# Reading an acidic helix and a greasy patch: a nanobody against a GntR-type protein

Start with D24, an aspartate on a helix of the target. Several residues from one binder loop converge on it, so it makes a good landmark for the whole site. The target is an HTH gntR-type domain-containing protein from Actinomycetes; proteins of this family are typically bacterial transcription regulators that bind DNA.

Target sequence: MQTMSERGRVVPARRRGLADEVADRIREAVFDGTYAPGAQLREVELSGDMDVSRGPVREALRLLERQGLVHCAWHRGTTVTSLTADDVAELDSLRGALEDLAVREVIARASDEDLASIAKTADMMERAADAHEMVRCDIAFHDAVFAATGHRRLAEAWDGIRCQVHLFLLTRIGRSTRGYLDRIPREHRELLAALRARDTDTALELFARHRRHAVDVITGSAEPGSGSGSGSGSNQHIAHEETQA

The binder is a nanobody, a single antibody domain that reaches its target mainly through three loops, CDR1, CDR2 and CDR3. Residues are numbered sequentially along each chain.

Starting binder sequence: QVQLQESGGGLEQAGDSLRLSCAASGLTFSFYAMGWFRQAPGKEREFVAYISSLGGITYYTNSVKGRFTISRDNAKNTVYLQMNSLKPEDTAVYYCARVLGFYNRITEDYVLYWGQGTQVTVSS

The two are predicted to dock like this:
């Protein structure tokens, strides 16, 4: 039996669904590289491209700003988030704090079924068709780790940063070698093995090393042995390589 | 523990409609893309429909496009499959699935959690 609220609706959920559709499509375009970090997202152009009015577009951009995927400059428009070196450092330290707690909770409490779910994401990563798909599997691995904690507030904290972690890992793709991309599935199998062994010290060490490796790829865009970067420069702005058609 | 439980299957005549439901527990439902798969007798399990975490993006296998509609109610942790204009070829066990969000290329290799399945039988 339907409630009175359904009887009283003037406009079905269509309008809210449209803003959600726009948000999902923009987010997908960011994650597949169609909208590069720093790209300007203009309401009029998005409205025309998606054949929707400006209202749903504006609502979608607000949702994406709450997720950290776009940044709305004061009346200057909206851009896809571009993570600076300072942003990466802050994101990494926060991710590290959350992951340290997650690792401890998983080792203390996760069932074999929870561990099997994490393992499934590692298996998917090995079958990834391209680097963008591999990053989605990478995020899914960490989602499964946080889900396995049974710690609702921790999972919610992860959800608050996971979109920016996704952007961070996408930046890694643009700066990575084939050898590095081939290592990612192996690194995740090692993380999983440490979780299965319930070896807290090893798991914490491996997760920290894994995070450091990703940060080094991005912040050390000069090659590891180059020295040609000449400086101990810190806080370098991390520029995403432009995708050219 | 993540659990997905389908309901609403049954015996229908060709041309009829049926609505399947899948209740999710043990996960934060609004973070996950969901899908429906089906397995006909003697065939491999195949993708039917996909819905993104907010419900804004949907995809369907060609044989059901225009007839089936996937939807979700995140407040009730439930995903639905509305099946209209049923055909004998739709006869299968239907499975709810939590899927990785590769919305235009979804196979069972990208399913993280499976439901138990519900039988749909369509007679001519």
């Amino acid at each position: 039996m339907q409630t009175m609220s359904e009887r009283g609706r003037v406009v079905p959920a269509r309008r809210r669904g449209l803003a959600d559709e726009v948000a999902d499509r923009i987010r997908e375009a960011v994650f597949d590289g169609t909208y590069a970090p720093g790209a300007q997202l203009r309401e009029v152009e998005l409205s025309g491209d998606m054949d929707v009015s400006r209202g749903p577009v504006r609502e979608a951009l607000r949702l994406l700003e709450r997720q950290g995927l776009v940044h709305c400059a004061w009346h200057r428009g909206t851009t896809v988030t571009s993570l600076t070196a300072d942003d990466v450092a802050e994101l990494d330290s926060l991710r590290g704090a959350l992951e340290d707690l997650a690792v401890r909770e998983v080792i203390a409490r996760a069932s074999d079924e929870d561990l099997a779910s994490i393992a499934k994401t590692a298996d998917m990563m090995e079958r990834a068709a391209d680097a963008h798909e591999m990053v989605r599997c990478d995020i899914a691995f960490h989602d499964a780790v946080f889900a396995a904690t049974g710690h609702r507030r921790l999972a919610e904290a992860w959800d608050g940063i996971r979109c920016q972690v996704h952007l961070f890992l996408l930046t890694r793709i643009g700066r990575s070698t084939r050898g590095y991309l081939d290592r990612i599935p192996r690194e995740h199998r090692e993380l999983l093995a440490a979780l299965r062994a319930r070896d807290t010290d090893t798991a914490l060490e491996l997760f920290a090393r894994h995070r450091r490796h990703a940060v080094d790829v991005i912040t050390g865009s000069a090659e590891p042995g180059s020295g040609s970067g000449s400086g101990s420069g810190s806080n370098q702005h991390i520029a995403h390589e432009e995708t050219q058609a | 523990q993540v659990q997905l439980q389908e309901s609403g299957g049954g015996l229908e005549q060709a041309g009829d409609s049926l609505r399947l439901s899948c209740a999710a527990s043990g996960l934060t439902f609004s973070f996950y893309a969901m899908g429906w798969f089906r397995q006909a007798p003697g065939k491999e399990r195949e993708f039917v429909a996909y819905i993104s975490s907010l419900g804004g993006i949907t995809y369907y296998t060609n044989s059901v496009k225009g007839r089936f509609t996937i939807s979700r109610d995140n407040a009730k942790n439930t995903v639905y499959l509305q099946m209209n204009s049923l055909k004998p070829e739709d006869t299968a066990v239907y499975y709810c699935a939590r899927v990785l969000g590769f919305y235009n290329r979804i196979t069972e290799d990208y399913v993280l959690y499976w439901g138990q399945g519900t039988q749909v039988t369509v007679s001519s």

In the starting model, the binder's CDR2 gathers around target D24: S52 hydrogen-bonds to it, G56 does so through its backbone, and I57 packs against it. CDR1 places F31 against target D159. CDR3 covers a stretch where nonpolar M124 and C137 lie near charged E133 and R136.

The structures here are computed models, and whether a swap helps, hurts or leaves binding alone was also judged by computation, not measured. Each candidate is compared with the incumbent, the best design so far.

## L100I

Q: Relative to the incumbent, here the starting design, would L100I in CDR3 be expected to raise or lower binding to the target?

A: Raise it, most likely, so L100I becomes the incumbent. L100 packs on target M124. I100 keeps that contact and adds A140, while the binder's L112 lets go of M124. Isoleucine is just as greasy but differently branched, which may suit this nonpolar spot better.

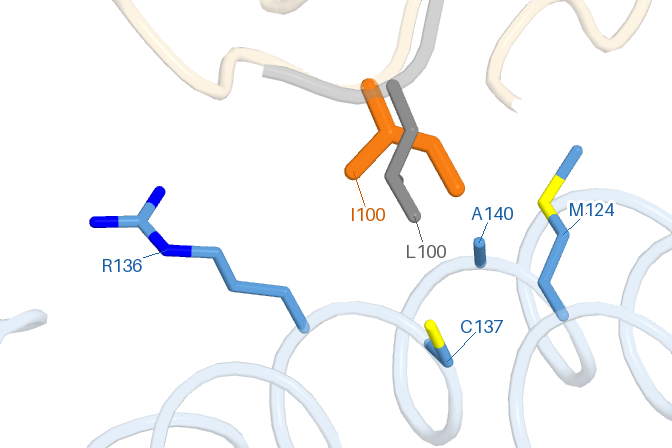
L100I: old side chain in gray, new one in orange, and target residues M124, R136, C137 and A140 in blue. These views use one predicted model apiece and draw its polar contacts as dashes; only those that persist from model to model count as bonds in the text.

## F102I

Q: We are deciding which designs to keep. Should the F102I candidate, also changed in CDR3, bind the target worse than the incumbent?

A: No, about the same is predicted, and the incumbent stays. F102 lies against target E133 and R136, and I102 lies against the same pair. The aromatic ring is apparently not essential here; a smaller nonpolar side chain seems to do a similar job.

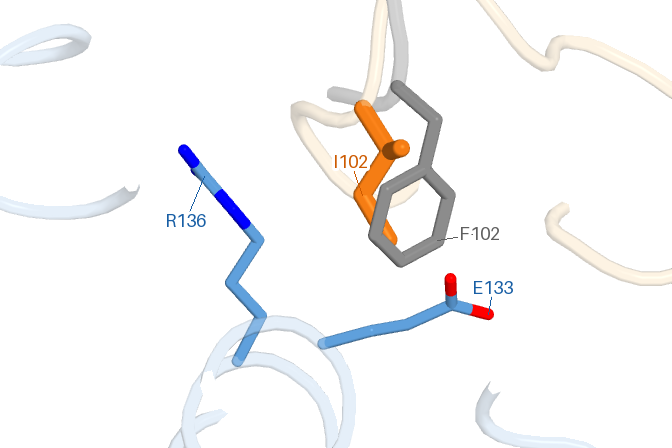
F102I: the old and new side chains with target residues E133 and R136.

## F31L

Q: Is complex formation with the target favoured or disfavoured by F31L, in CDR1?

A: Favoured, by the prediction, and F31L is carried forward. F31 packs on target D159 and R162; L31 keeps only D159. The gains are next door and beyond: binder Y32 now hydrogen-bonds to D159, and I100 reaches R136. Perhaps the smaller leucine leaves its tyrosine neighbour more room.

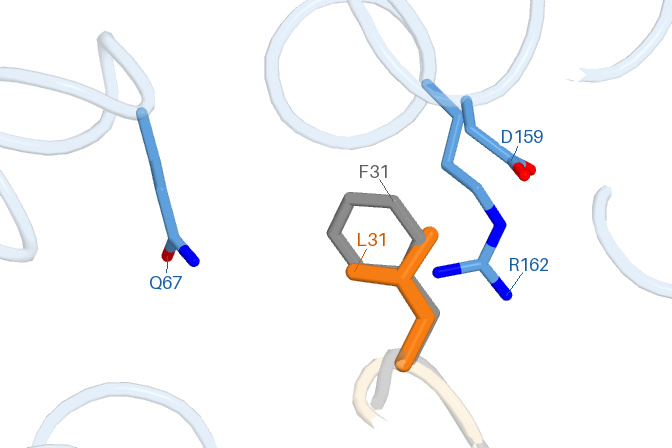
F31L: the old and new side chains with target residues Q67, D159 and R162.

## L31I with I100L

Q: Label the candidate carrying L31I in CDR1 and I100L in CDR3 as gain, loss or neutral with respect to binding.

A: Loss, as predicted, so the incumbent remains. I31 touches D159 and regains R162, but Y32 loses its hydrogen bond to D159. L100 keeps M124 and gives up R136 and A140. L112 picks up M124 while losing S117 and T121. The I100L half reverses a swap that was predicted to help earlier, which fits a preference for isoleucine there, but the pair cannot say how much each change costs.

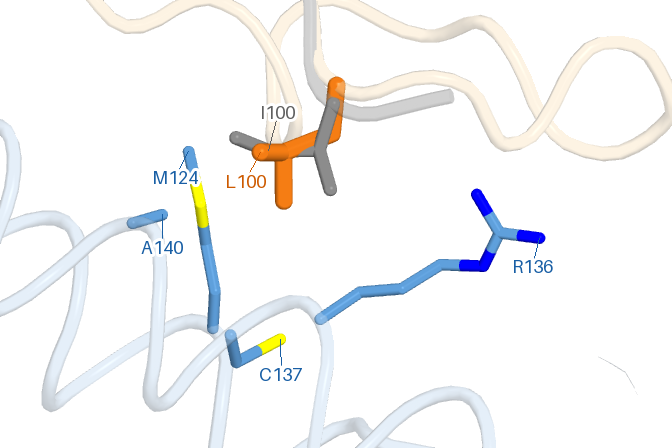
I100L: the old and new side chains with target residues M124, R136, C137 and A140.

## S53P with G55L

Q: Consider S53P and G55L, both in CDR2. Together, do they raise, lower or preserve binding to the target?

A: They lower it, by a large predicted margin, and the incumbent holds. S53 hydrogen-bonds to target D24, and G55 does so through its backbone. In the new model the binder sits differently: P53 has no lasting contact and L55 only grazes D159. Proline's side chain cannot replace serine's hydrogen bond, and leucine adds bulk where glycine had none; either could contribute.

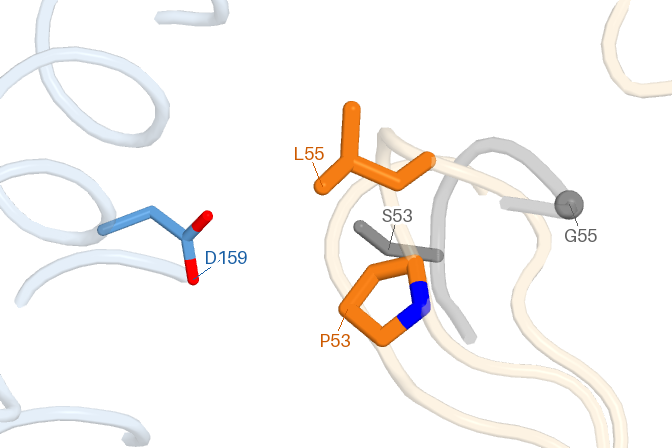
S53P and G55L: the old binder laid onto the new pose, with target residue D159.

## Y32W with L54N

Q: True or false: Y32W in CDR1 plus L54N in CDR2 strengthens binding to the target.

A: False; binding is predicted to get much weaker, and the incumbent stays. Y32 packs on target D143 and R162 and hydrogen-bonds to D159. L54 packs on D20 and D24, with a backbone hydrogen bond to D24. The model gives no trustworthy placement for the new side chains. Tryptophan is bulkier and lacks tyrosine's hydroxyl, while asparagine is less greasy than leucine, but the two effects cannot be separated.

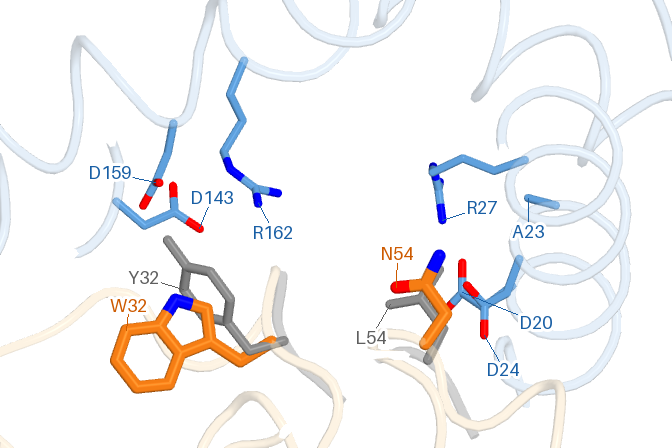
Y32W and L54N: the old and new side chains with target residues D20, A23, D24, R27, D143, D159 and R162.

## L112F

Q: Relative to the incumbent, would L112F in CDR3 be expected to raise or lower binding?

A: Lower it, most likely, and by a lot; the incumbent is kept. L112 packs on target S117 and T121. F112 holds T121 and gains M124 and A140, yet I100 loses R136. New greasy contacts do not rescue this candidate. The larger ring may crowd its surroundings, though the contacts alone do not prove it.

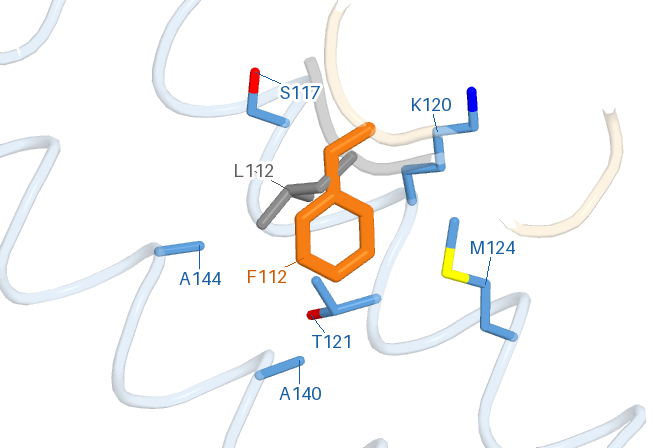
L112F: the old and new side chains with target residues S117, K120, T121, M124, A140 and A144.

## D109E with Y113R

Q: Should a candidate with D109E and Y113R, both in CDR3, bind the target worse than the incumbent?

A: Yes, far worse is the prediction, and the incumbent stands. D109 packs on target R127, while Y113 makes only slight contact with S117, A144 and A147. No reliable pose emerges for the replacements. Glutamate keeps the negative charge, whereas arginine brings a positive one beside small, uncharged residues, so Y113R is the more drastic change in character. Which swap does the damage remains open.

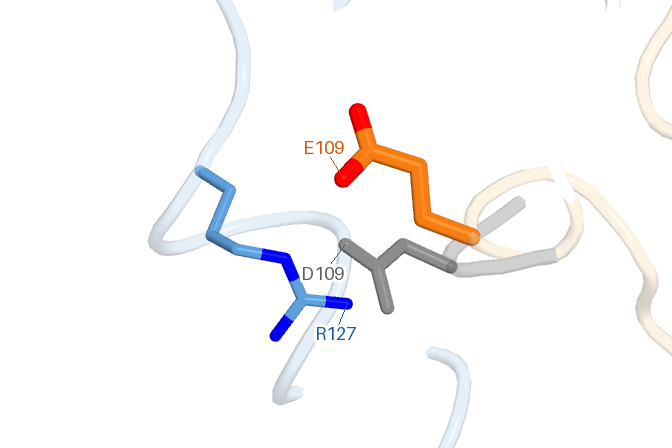
D109E: the old and new side chains with target residue R127.

## Y32N with S52H

Q: Is complex formation favoured or disfavoured by Y32N in CDR1 together with S52H in CDR2?

A: Strongly disfavoured, according to the prediction; the incumbent is unchanged. Y32 touches D143 and R162 and hydrogen-bonds to D159, and S52 both hydrogen-bonds to and packs on D24. The modelled pose of the candidate is too uncertain to read new contacts from. Asparagine loses tyrosine's ring and histidine is much larger than serine, so either position could be responsible.

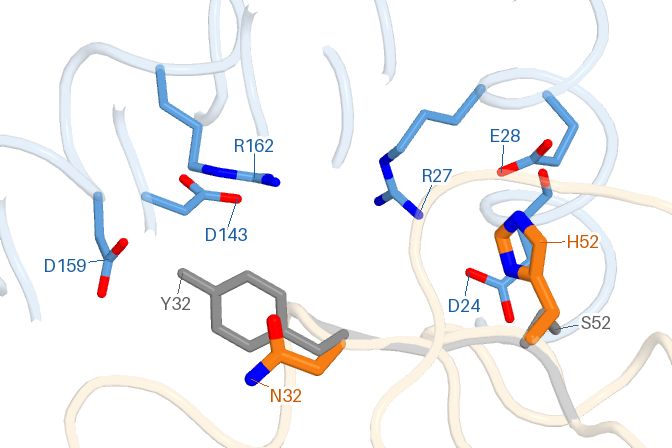
Y32N and S52H: the variant laid onto the earlier design's pose, with target residues D24, R27, E28, D143, D159 and R162.

## L54I

Q: Label L54I, a lone swap in CDR2, as gain, loss or neutral with respect to binding.

A: Loss, and a large one by prediction, so the incumbent stays. I54 still packs on target D20 and D24, as L54 does, but the backbone hydrogen bond to D24 is gone. Isoleucine branches closer to the backbone than leucine, which may disturb the loop just where that bond forms.

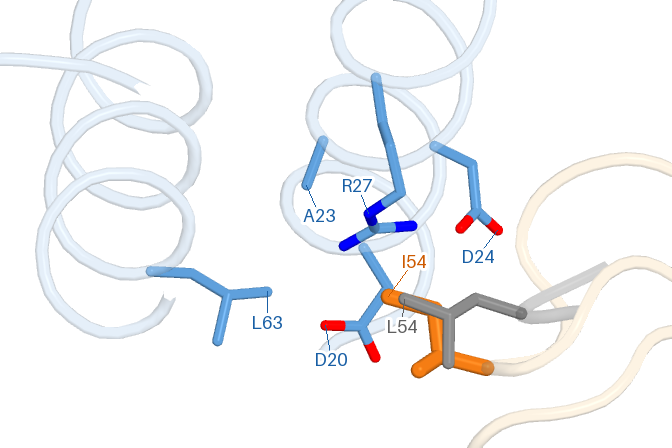
L54I: the old and new side chains with target residues D20, A23, D24, R27 and L63.

## R105M with Y110F

Q: Consider R105M and Y110F, both in CDR3. Does the pair raise, lower or preserve binding?

A: It raises it, the model predicts, and both swaps are carried forward. R105 has no lasting contact in the incumbent, but M105 packs on target E133 and R136. Y110 only brushes the surface, whereas F110 packs on M124, R127 and C137. Nearby, D109 forms a salt bridge with R127, I100 trades R136 for C137, and L112 trades S117 and T121 for M124. Greasier side chains plausibly suit this patch, but the credit belongs to the pair.

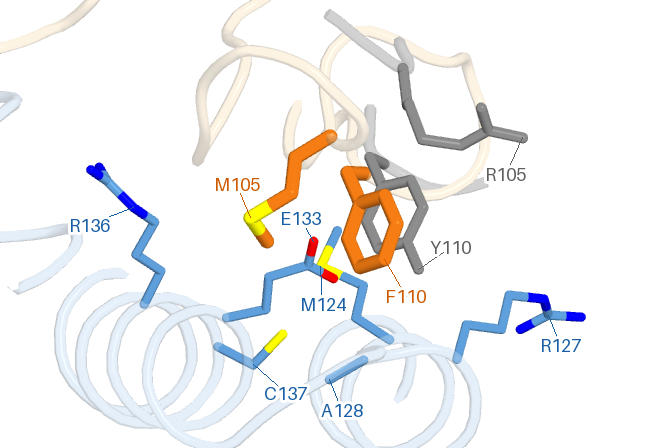
R105M and Y110F: the old and new side chains with target residues M124, R127, A128, E133, R136 and C137.

## L112D

Q: True or false: L112D in CDR3 strengthens binding to the target.

A: False; binding is predicted to become much weaker, and the incumbent remains. L112 now packs on target M124 and A144, both nonpolar. With aspartate there, no dependable pose is found. A charged side chain likely pays a price for being placed against greasy neighbours.

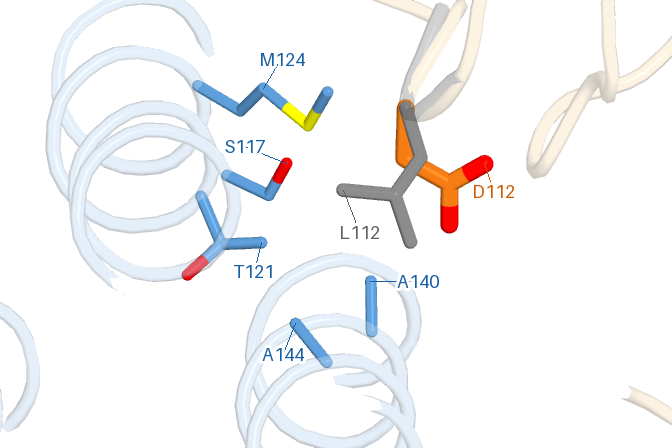
L112D: the variant laid onto the earlier design's pose, with target residues S117, T121, M124, A140 and A144.

## G56V

Q: Relative to the incumbent, would G56V in CDR2 be expected to raise or lower binding?

A: Lower it, most likely, and heavily; the incumbent stays. V56 keeps the backbone hydrogen bond to target D24 and even adds packing on E21 and D24, while M105 loses R136. These contacts do not account for so large a drop. One possibility is that the loop needs glycine's small size or flexibility.

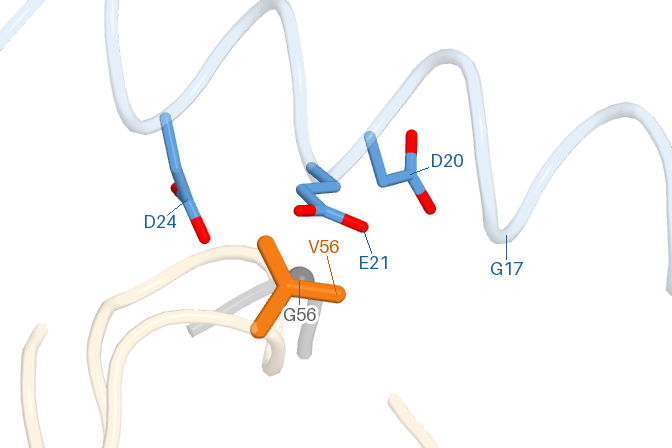
G56V: the old and new side chains with target residues G17, D20, E21 and D24.

## Y32E with D109E

Q: Should a candidate with Y32E in CDR1 and D109E in CDR3 bind the target worse than the incumbent?

A: Yes, far worse by prediction, so the incumbent is kept. Y32 contacts D143 and R162 and hydrogen-bonds to D159. E32 gains a salt bridge with R162 but loses that hydrogen bond and sits near D143, where like charges repel. E109 keeps the salt bridge with R127 but not the packing. M105 also loses R136, and L112 loses A144. The repulsion is a plausible cause, though not an isolated one.

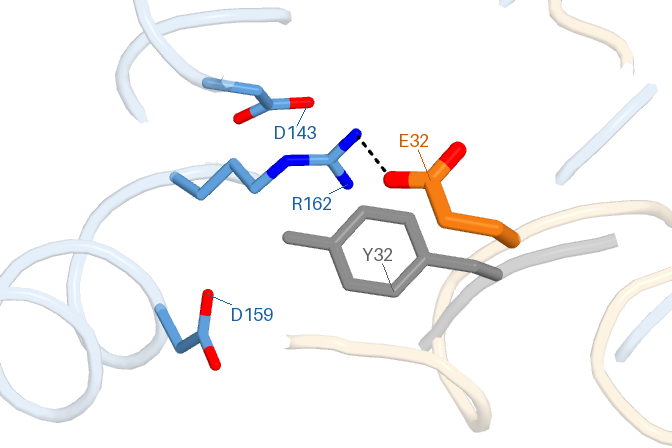
Y32E: the old and new side chains with target residues D143, D159 and R162.

## The final design

The overall best is the design carrying F31L, L100I, R105M and Y110F, predicted to bind far better than the start.

Final binder sequence: QVQLQESGGGLEQAGDSLRLSCAASGLTFSLYAMGWFRQAPGKEREFVAYISSLGGITYYTNSVKGRFTISRDNAKNTVYLQMNSLKPEDTAVYYCARVIGFYNMITEDFVLYWGQGTQVTVSS

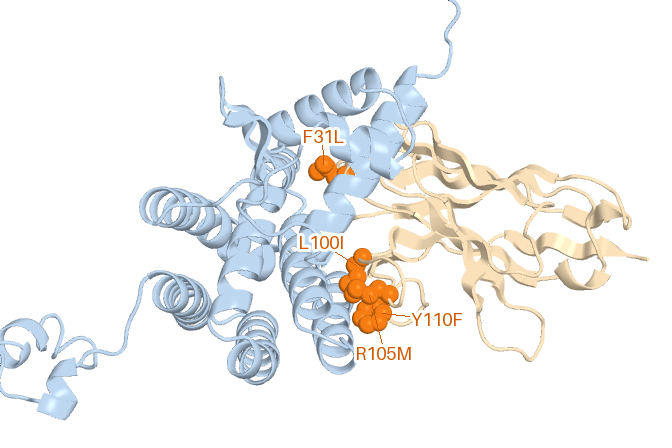
The whole final complex, with the target in pale blue, the binder in pale orange, and the side chains that differ from the start as orange spheres.

## What this target wants from a binder

The predictions favor a compact CDR2 that wraps target D24 with hydrogen bonds from S52, S53 and the backbones of L54, G55 and G56. Keep leucine at 54 and glycine at 56, since even modest single swaps there are predicted to be costly. Changes at 52, 53 and 55 fared badly only in combinations, so caution there is sensible but less firmly grounded.

In CDR1, leucine at 31 is favored over phenylalanine. Tyrosine at 32 meets D143, D159 and R162 at once; every replacement tried came with a second swap and a large predicted loss. An acid at 32 looks especially doubtful beside the target's own acids.

In CDR3, the patch around M124, C137 and A140 calls for nonpolar side chains: isoleucine at 100 and leucine at 112, where both a bigger ring and a charge are predicted to hurt. Methionine at 105 and phenylalanine at 110 are favored as a pair. Position 102 looked tolerant of a nonpolar change when tested. Aspartate at 109 pairs with R127, and glutamate there appeared only in losing pairs, so keeping aspartate is the cautious choice.